A nanobody against a bacterial iron-sulfur cluster carrier protein

Target sequence: MASDNEANLLPTPDQIESALEGVLDPELGVNIVALGLIYGIEVSPEGIVQLRMTMTTPACPLRTYLARQIAMQLSRIGGITGLRIEWVWDPPWTPEKMRPTARQQLGFPA

Starting nanobody, numbered sequentially rather than by an antibody scheme: EVQLVESGGGLVQAGGSLRLSCVASGITVSTALIAWYRQPPGNERDWVATISPAKIVYADSVKGRFTVSRDNAKNTLYLQMNSLEPEDTATYYCWDRGSGIWGQGTLVTVSS

Predicted complex (target, then binder):
Amino acid sequence: MASDNEANLLPTPDQIESALEGVLDPELGVNIVALGLIYGIEVSPEGIVQLRMTMTTPACPLRTYLARQIAMQLSRIGGITGLRIEWVWDPPWTPEKMRPTARQQLGFPA
Amino acid sequence: EVQLVESGGGLVQAGGSLRLSCVASGITVSTALIAWYRQPPGNERDWVATISPAKIVYADSVKGRFTVSRDNAKNTLYLQMNSLEPEDTATYYCWDRGSGIWGQGTLVTVSS
């Protein structure tokens, strides 16, 4: 995998998702992937990352903070030329969207 | 439907204490993600603290002075505010992260 990256410089959606695990929700101390906030990831042939993601309220100032943290985290990945975040509210986020590790960390049933 | 009702706000002198209540219906506080926010006059809402079933996280500005607790029998969340400063003057809100529902708020005024 690593040796073949020289012919293809585009990151995969899975590589993007793994990098996003480095972005924490500051109010919960849990990463945004484990919280289930990422609804979709696409990478264009030009290297533009399109994220579909949510928050529980559209007016939350956390949205701006997270957008900055995401941009910083993804800037470390080669082949990315841009980032577009589509904030989505349907379906609504619920605690059931959390991965098991986040649920355990916050005390929800597995 | 989820409803949250804050109470306990009022006028208090600097250095004083106050306990706010957030009574919930439509959710169970022991299994919810609920946060306290505050809105100082003329400013945007600031995060204060969050309680989950297993842990509580506080904003640095209130850590050591504010304590969140809950009474599951009353389905109520509390915010105990000690060593109050004029900068703590704000309308205090509870917020259910799962539903996105805010309470109506309760005003706390801290005088010097």

All structures and outcomes described here are a model's predictions, and none has been checked by experiment.

Variant 1. Thr31→Gly/Leu33→Phe/Lys55→Pro was predicted to bind far more weakly than the starting design and was dropped. In the binder's CDR1, Thr31 had only grazed target Phe108, while Leu33 lay against target Leu28 and Phe108. Lys55, in CDR2, had hydrogen-bonded to the Leu28 backbone and rested on target Leu106. Proline cannot donate that bond, but the model found no reliable placement for this variant, and the three mutations cannot be judged separately.

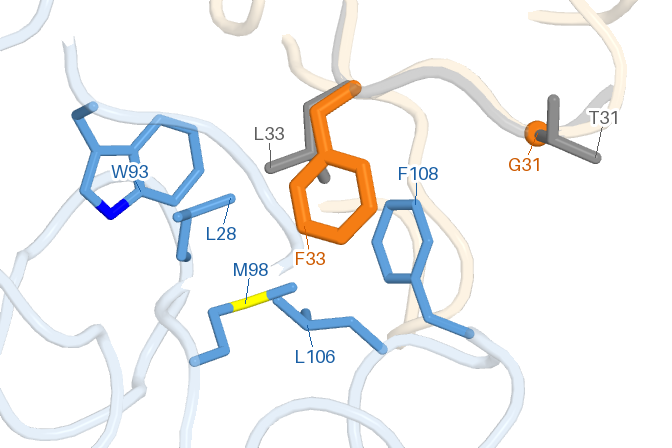
Leu33→Phe and Thr31→Gly laid onto the earlier pose near target Leu28, Leu106 and Phe108, with old side chains gray, new ones orange and target residues blue. Throughout, dashed lines are the polar contacts of just the one model drawn; the discussion ignores those that don't recur across predictions.

Variant 2. With Ala54→Thr alone, predicted affinity was far lower, and alanine stayed. This CDR2 residue had touched target Leu106 and formed a backbone-to-backbone hydrogen bond with it. The variant had no dependable pose. Such a bond holds two chains close together, so there may have been too little room for a branched side chain.

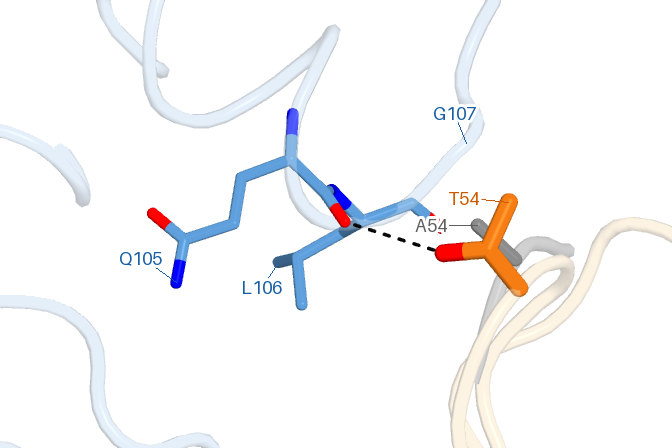
Ala54→Thr beside target Gln105, Leu106 and Gly107.

Variant 3. Leu33→Gln/Ala54→Leu/Gly98→Thr ranked far worse and was set aside, with no convincing complex to inspect. It put a polar group where binder Leu33 had met target Leu28 and Phe108, enlarged the residue next to target Leu106, and added a side chain where CDR3 had brushed target Trp93. Crowding at binder position 54 would agree with variant 2, although it was not isolated here.

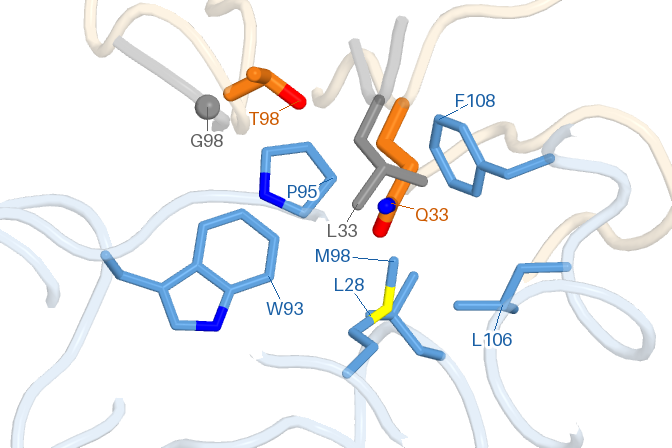
Leu33→Gln and Gly98→Thr with target Leu28, Trp93, Pro95 and Phe108.

Variant 4. Pro53→Ile made the nanobody far less likely to bind, by the model, and was not kept. The CDR2 proline had nestled against target Leu106, Gly107 and Phe108, whereas the isoleucine variant could not be placed with confidence. Since both residues are nonpolar, the ring's compact shape or its restraint on the loop probably mattered.

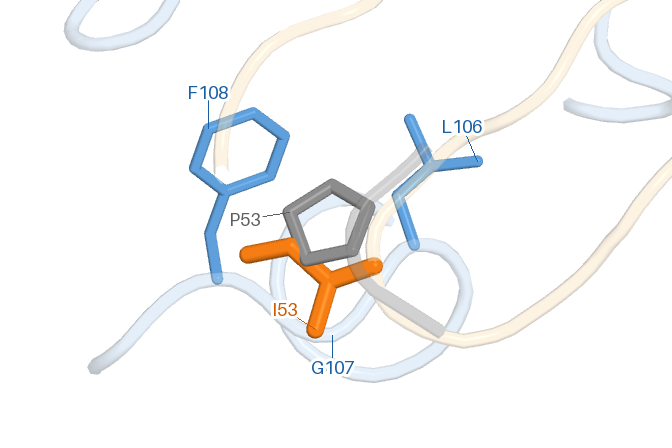
Pro53→Ile next to target Leu106, Gly107 and Phe108.

Variant 5. Ala32→Leu/Leu33→Thr/Pro53→Ala was predicted to bind far worse, leaving the starting design in place. Binder Ala32 had made no lasting contact, but Leu33 and Pro53 had both leaned on target Phe108. Shrinking them together may have stripped away too much nonpolar surface, though the pose was too uncertain to show this.

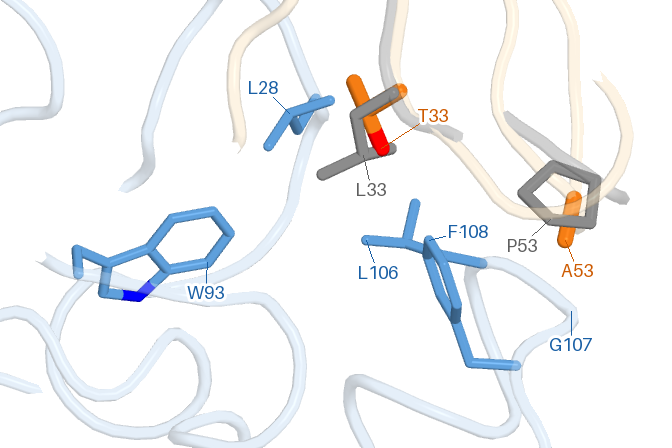
Leu33→Thr and Pro53→Ala laid onto the earlier pose near target Leu28, Leu106 and Phe108.

Variant 6. Leu33→Pro also ranked far worse and was discarded. No trustworthy pose remained to replace the leucine's contacts with target Leu28 and Phe108. Proline has a shorter reach and lacks a backbone NH, so it could have both uncovered this hydrophobic patch and distorted the end of CDR1.

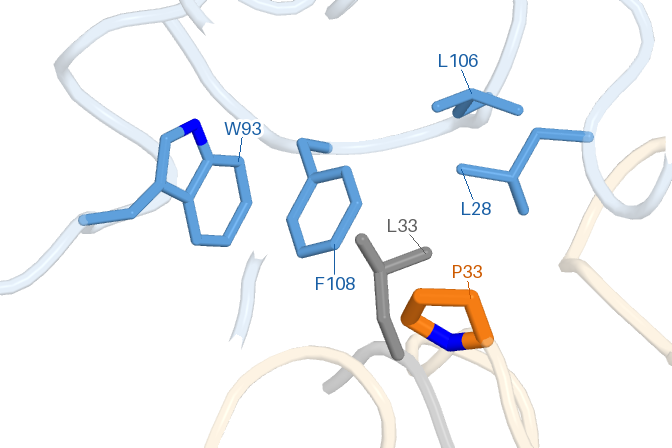
Leu33→Pro among target Leu28, Trp93, Leu106 and Phe108.

Variant 7. Trp95→Phe was predicted to bind more tightly and became the best design so far. The tryptophan, at the base of CDR3, had made only glancing contact with target Glu27, Thr56 and Thr57; phenylalanine sat firmly against Thr57. In the binder's framework, Tyr37 gained a hydrogen bond and close contact with Thr57, and Trp47 reached target Pro26. Binder Arg97 gave up its salt bridge to target Asp25, its contact with Leu28 and its backbone hydrogen bond to Thr56. The gain seems to have come from the binder settling more closely around target Thr57.

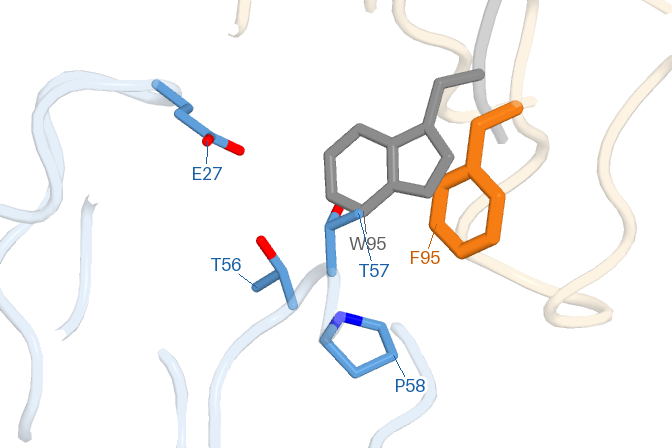
Trp95→Phe facing target Glu27, Thr56, Thr57 and Pro58.

Variant 8. Ala32→Leu/Pro53→Ser/Gly98→Phe had far lower predicted affinity than the Phe95 design and was rejected. Binder Ala32 had skimmed target Phe108, Pro53 had lain against Gly107 and Phe108, and Gly98 had lightly touched target Thr94 and Pro95. The model could not settle on a new arrangement. Losing the binder's proline is a plausible cause, given variant 4, but either bulky addition could have contributed.

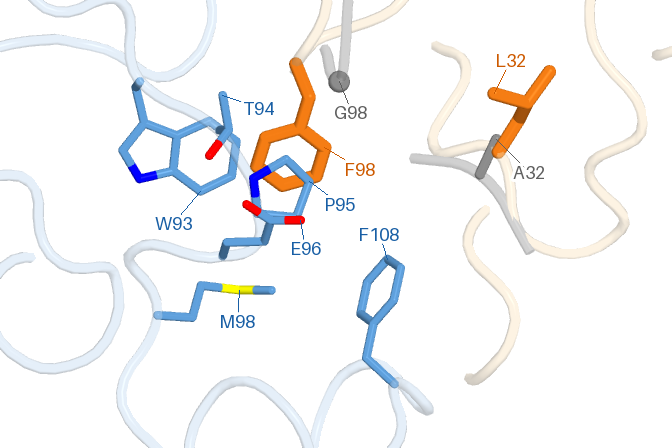
Gly98→Phe and Ala32→Leu laid onto the earlier pose near target Trp93, Pro95 and Phe108.

Variant 9. Thr31→Ile/Leu33→Asp/Lys55→Asn was far less likely to bind, by the model, and went no further. Binder Leu33, by then against target Leu28 and Trp93, became a charged residue, which is costly to bury. Asparagine may also have been too short to copy the Lys55 contacts with target Leu28 and Leu106, while Thr31 had been marginal. Without a credible pose, these remain guesses.

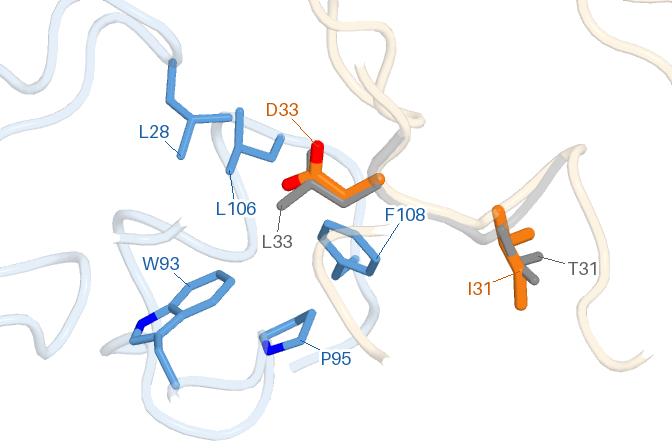
Thr31→Ile and Leu33→Asp laid onto the earlier pose near target Leu28, Trp93 and Phe108.

Variant 10. Ser52→Ala left predicted affinity about unchanged, and serine was retained. Alanine still touched target Leu106 but could not make the serine's hydrogen bond to its backbone. Elsewhere in CDR2, Lys55 gained a bond to the backbone of target Gly29, and Ala54 lost its packing against Leu106. The serine's bond appeared dispensable, or at least replaceable.

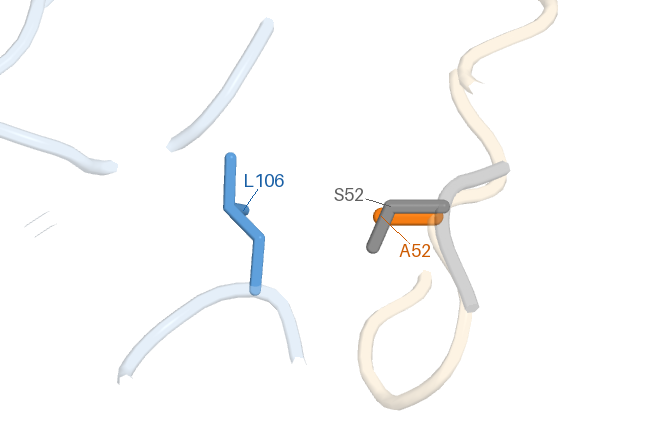
Ser52→Ala beside target Leu106.

Variant 11. Ser52→Thr was predicted to bind more weakly and was not adopted. Threonine kept both the hydrogen bond and the nonpolar contact with target Leu106, but binder Lys55 came away from that leucine. Binder Arg97 exchanged its bond to target Thr57 and contact with Trp93 for interactions with Asp25 and Leu28. The extra methyl group may have nudged the binder out of position. Together with the alanine result, this suggested that small size mattered more than the hydroxyl.

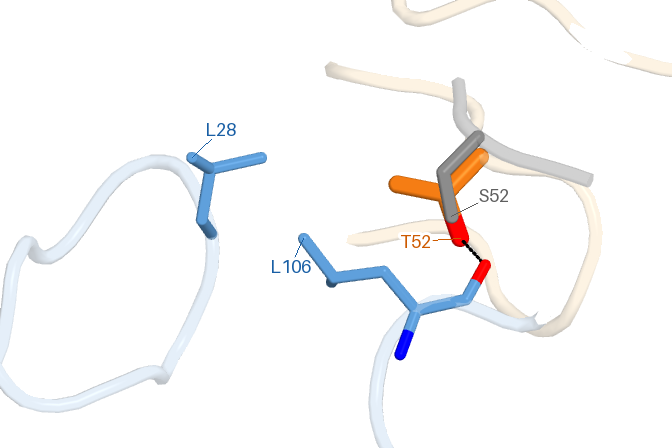
Ser52→Thr with target Leu28 and Leu106.

Variant 12. Ala32→Ile ranked worse, so alanine remained. Both side chains only grazed target Phe108, and the contacts did not explain the decline.

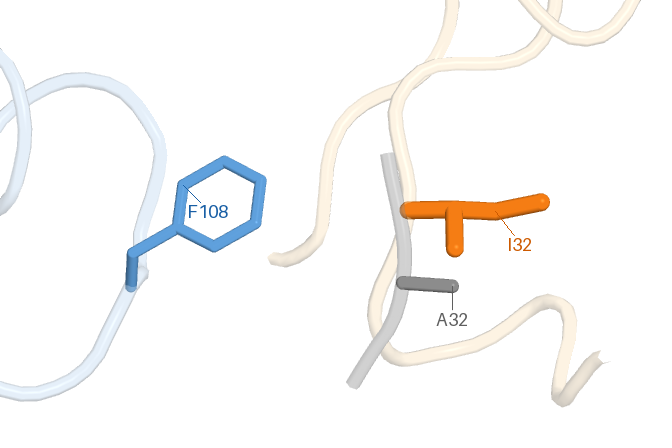
Ala32→Ile near target Phe108.

Variant 13. Ser52→Asp/Val57→Ala/Gly98→Leu was predicted to bind far worse and was abandoned. It brought a negative charge to the spot where binder Ser52 had bonded to the target Leu106 backbone, trimmed a valine that had covered target Glu27 and Leu28, and added bulk near target Thr94 and Pro95. Aspartate is a poor partner for a backbone carbonyl or a leucine, but no firm pose emerged and no single mutation could be blamed.

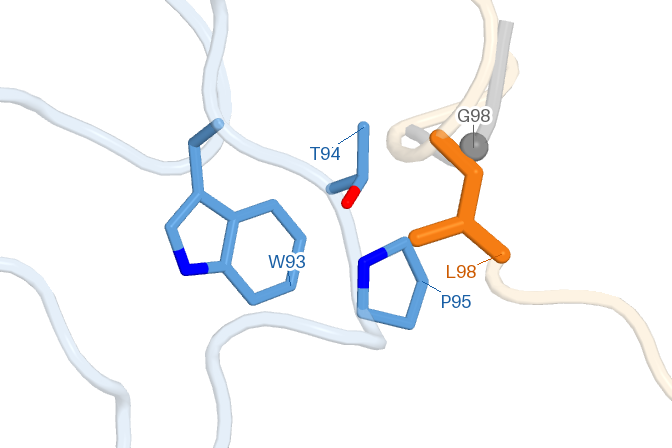
Gly98→Leu laid onto the earlier pose near target Trp93, Thr94 and Pro95.

Variant 14. Gly98→Arg ranked about level with the best design so far and was not carried forward. Arginine turned the glycine's slight touch on target Pro95 into a solid contact. Binder Tyr37 reached target Pro61, Phe95 reached Ala59, and Lys55 bonded to the Gly29 backbone. However, binder Leu33 left target Leu28 and Trp93, and Tyr37 lost its bond to Thr57. A large residue evidently fitted here, with gains and losses that seemed to cancel.

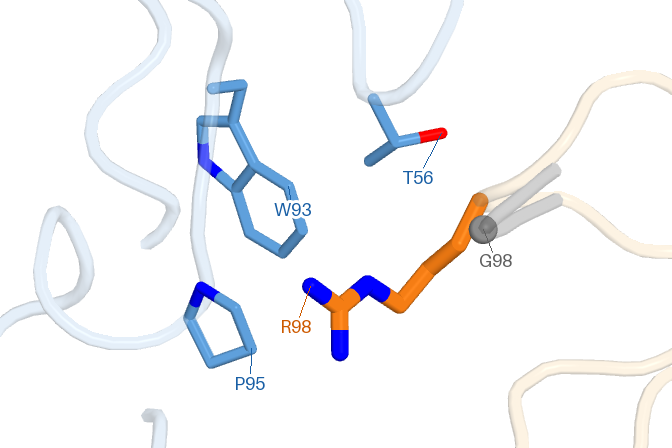
Gly98→Arg near target Thr56, Trp93 and Pro95, with the old binder laid onto the new pose.

Variant 15. For Leu33→Gln/Arg97→His/Gly98→Tyr, predicted affinity was lower, and none of the mutations was kept. Binder Gln33 still met target Leu28 and traded Trp93 for Phe108, so glutamine there did not rule out a defined pose. His97 preserved the arginine's contacts with target Thr56 and Trp93 and its bond to Thr57, and added Pro95, but lost the Glu27 salt bridge and the Thr56 hydrogen bond. Tyr98 lay along target Pro95 and Glu96, bonding to the latter. In CDR2, Ser52 lost its bond to target Leu106 and Ala54 its packing there. The new CDR3 contacts apparently did not repay these losses.

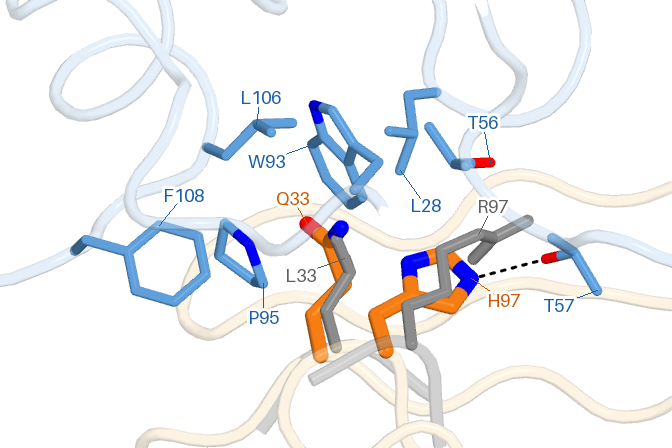
Arg97→His and Leu33→Gln with target Leu28, Thr56, Thr57, Trp93 and Phe108.

Variant 16. Arg97→Asn was predicted to bind more weakly, and arginine stayed. Asparagine bonded to the backbone of target Thr56 and still touched Trp93, but no longer engaged Glu27 or Thr57. Binder Thr50 also lost its bond to the Glu27 backbone, although Leu33 picked up target Pro95. Like histidine, asparagine may have been too short to reach the glutamate.

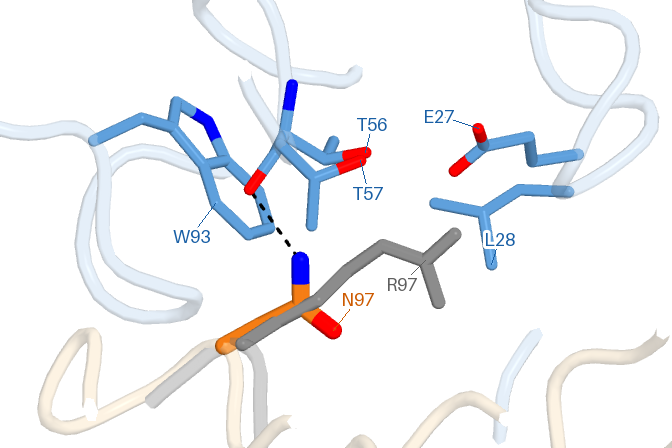
Arg97→Asn among target Glu27, Thr56, Thr57 and Trp93.

Variant 17. Arg97→Tyr was predicted to bind better and, added to Phe95, gave the new best design so far. Tyrosine replaced the salt bridge to target Glu27 with a hydrogen bond and remained against Thr56 and Trp93. The arginine's bonds to target Thr56 and Thr57 disappeared, as did the contacts of binder Leu33 with Trp93 and Val57 with Leu28. Positive charge was therefore unnecessary here. A rigid ring that still reached Glu27 probably suited this partly nonpolar site better than a flexible, charged chain.

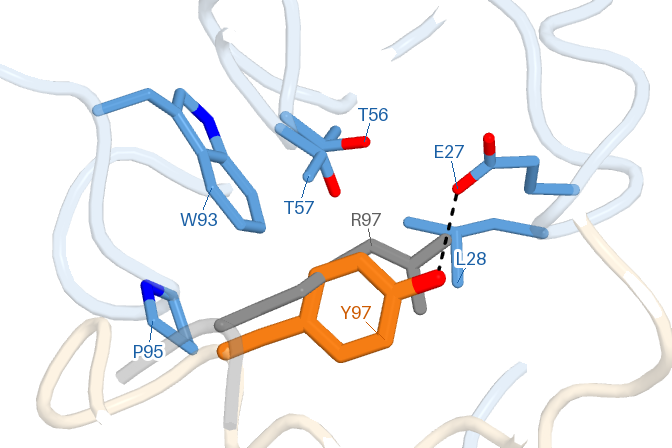
Arg97→Tyr among target Glu27, Leu28, Thr56 and Trp93.

Variant 18. Val57→Ile/Phe95→Trp/Gly100→Arg raised predicted affinity, and all three mutations were kept. Binder Ile57 rested on target Leu28, where valine had touched Glu27. The restored Trp95 hydrogen-bonded to target Thr57 and lay against both it and Pro58, much more than it had done at the start. Arg100, replacing a CDR3 glycine with no steady contact, reached target Pro92 and bonded to the Trp93 backbone. Binder Leu33 gained target Pro95 and Phe108, and Tyr97 also gained Pro95, while Lys55 lost its bond to Leu28. The credit cannot be divided, but comparison with variant 7 suggested that the best ring at binder position 95 depended on its neighbours.

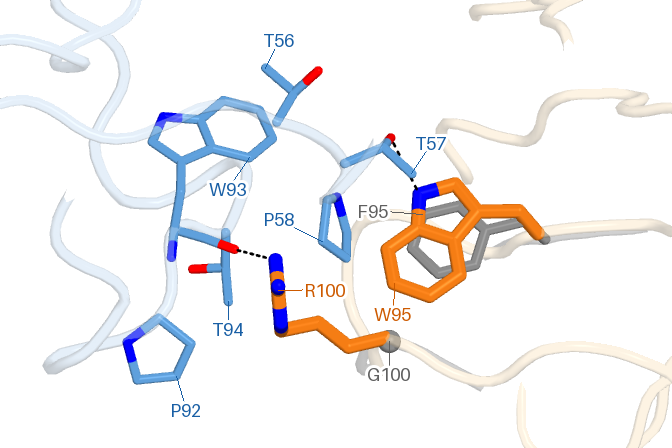
Phe95→Trp and Gly100→Arg with target Thr57, Pro58, Pro92 and Trp93.

Variant 18 was the best design overall, ranking far better than the start and having a confidently modelled interface. Its net mutations were Val57→Ile/Arg97→Tyr/Gly100→Arg.

Final nanobody: EVQLVESGGGLVQAGGSLRLSCVASGITVSTALIAWYRQPPGNERDWVATISPAKIIYADSVKGRFTVSRDNAKNTLYLQMNSLEPEDTATYYCWDYGSRIWGQGTLVTVSS

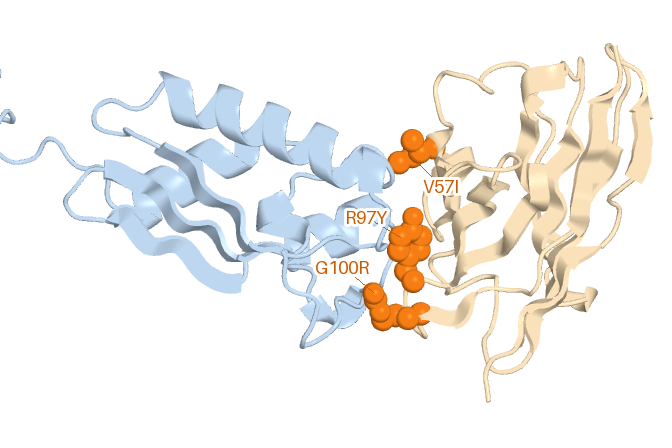
The whole final complex, with the target pale blue, the binder pale orange and side chains that differ from the start as orange spheres.

Against target Leu106, Gly107 and Phe108, the predictions favored a compact CDR2: serine or alanine at binder position 52, proline at 53 and alanine at 54, with Lys55 alongside. For the hydrophobic surface of target Leu28, Pro95 and Phe108, they favored binder Leu33, with Ile57 also covering Leu28 in the final design.

Around target Glu27 and Thr57, the model preferred aromatic side chains, most of them also able to donate a hydrogen bond. Binder Tyr97 bonded to Glu27 while covering Leu28, Thr56, Trp93 and Pro95, and Tyr37 bonded to both Glu27 and Thr57. Binder position 95 took phenylalanine or tryptophan according to context. Binder Trp47, Thr50 and Trp102 supported this region, and Arg100 extended the interface to target Pro92 and Trp93, though it was never tested alone.

The predictions argued against branched residues at binder positions 32, 52 and 54, against replacing Pro53, against proline at 33, and against short polar residues at 97. Extra bulk at binder position 98 brought new contacts but no predicted benefit.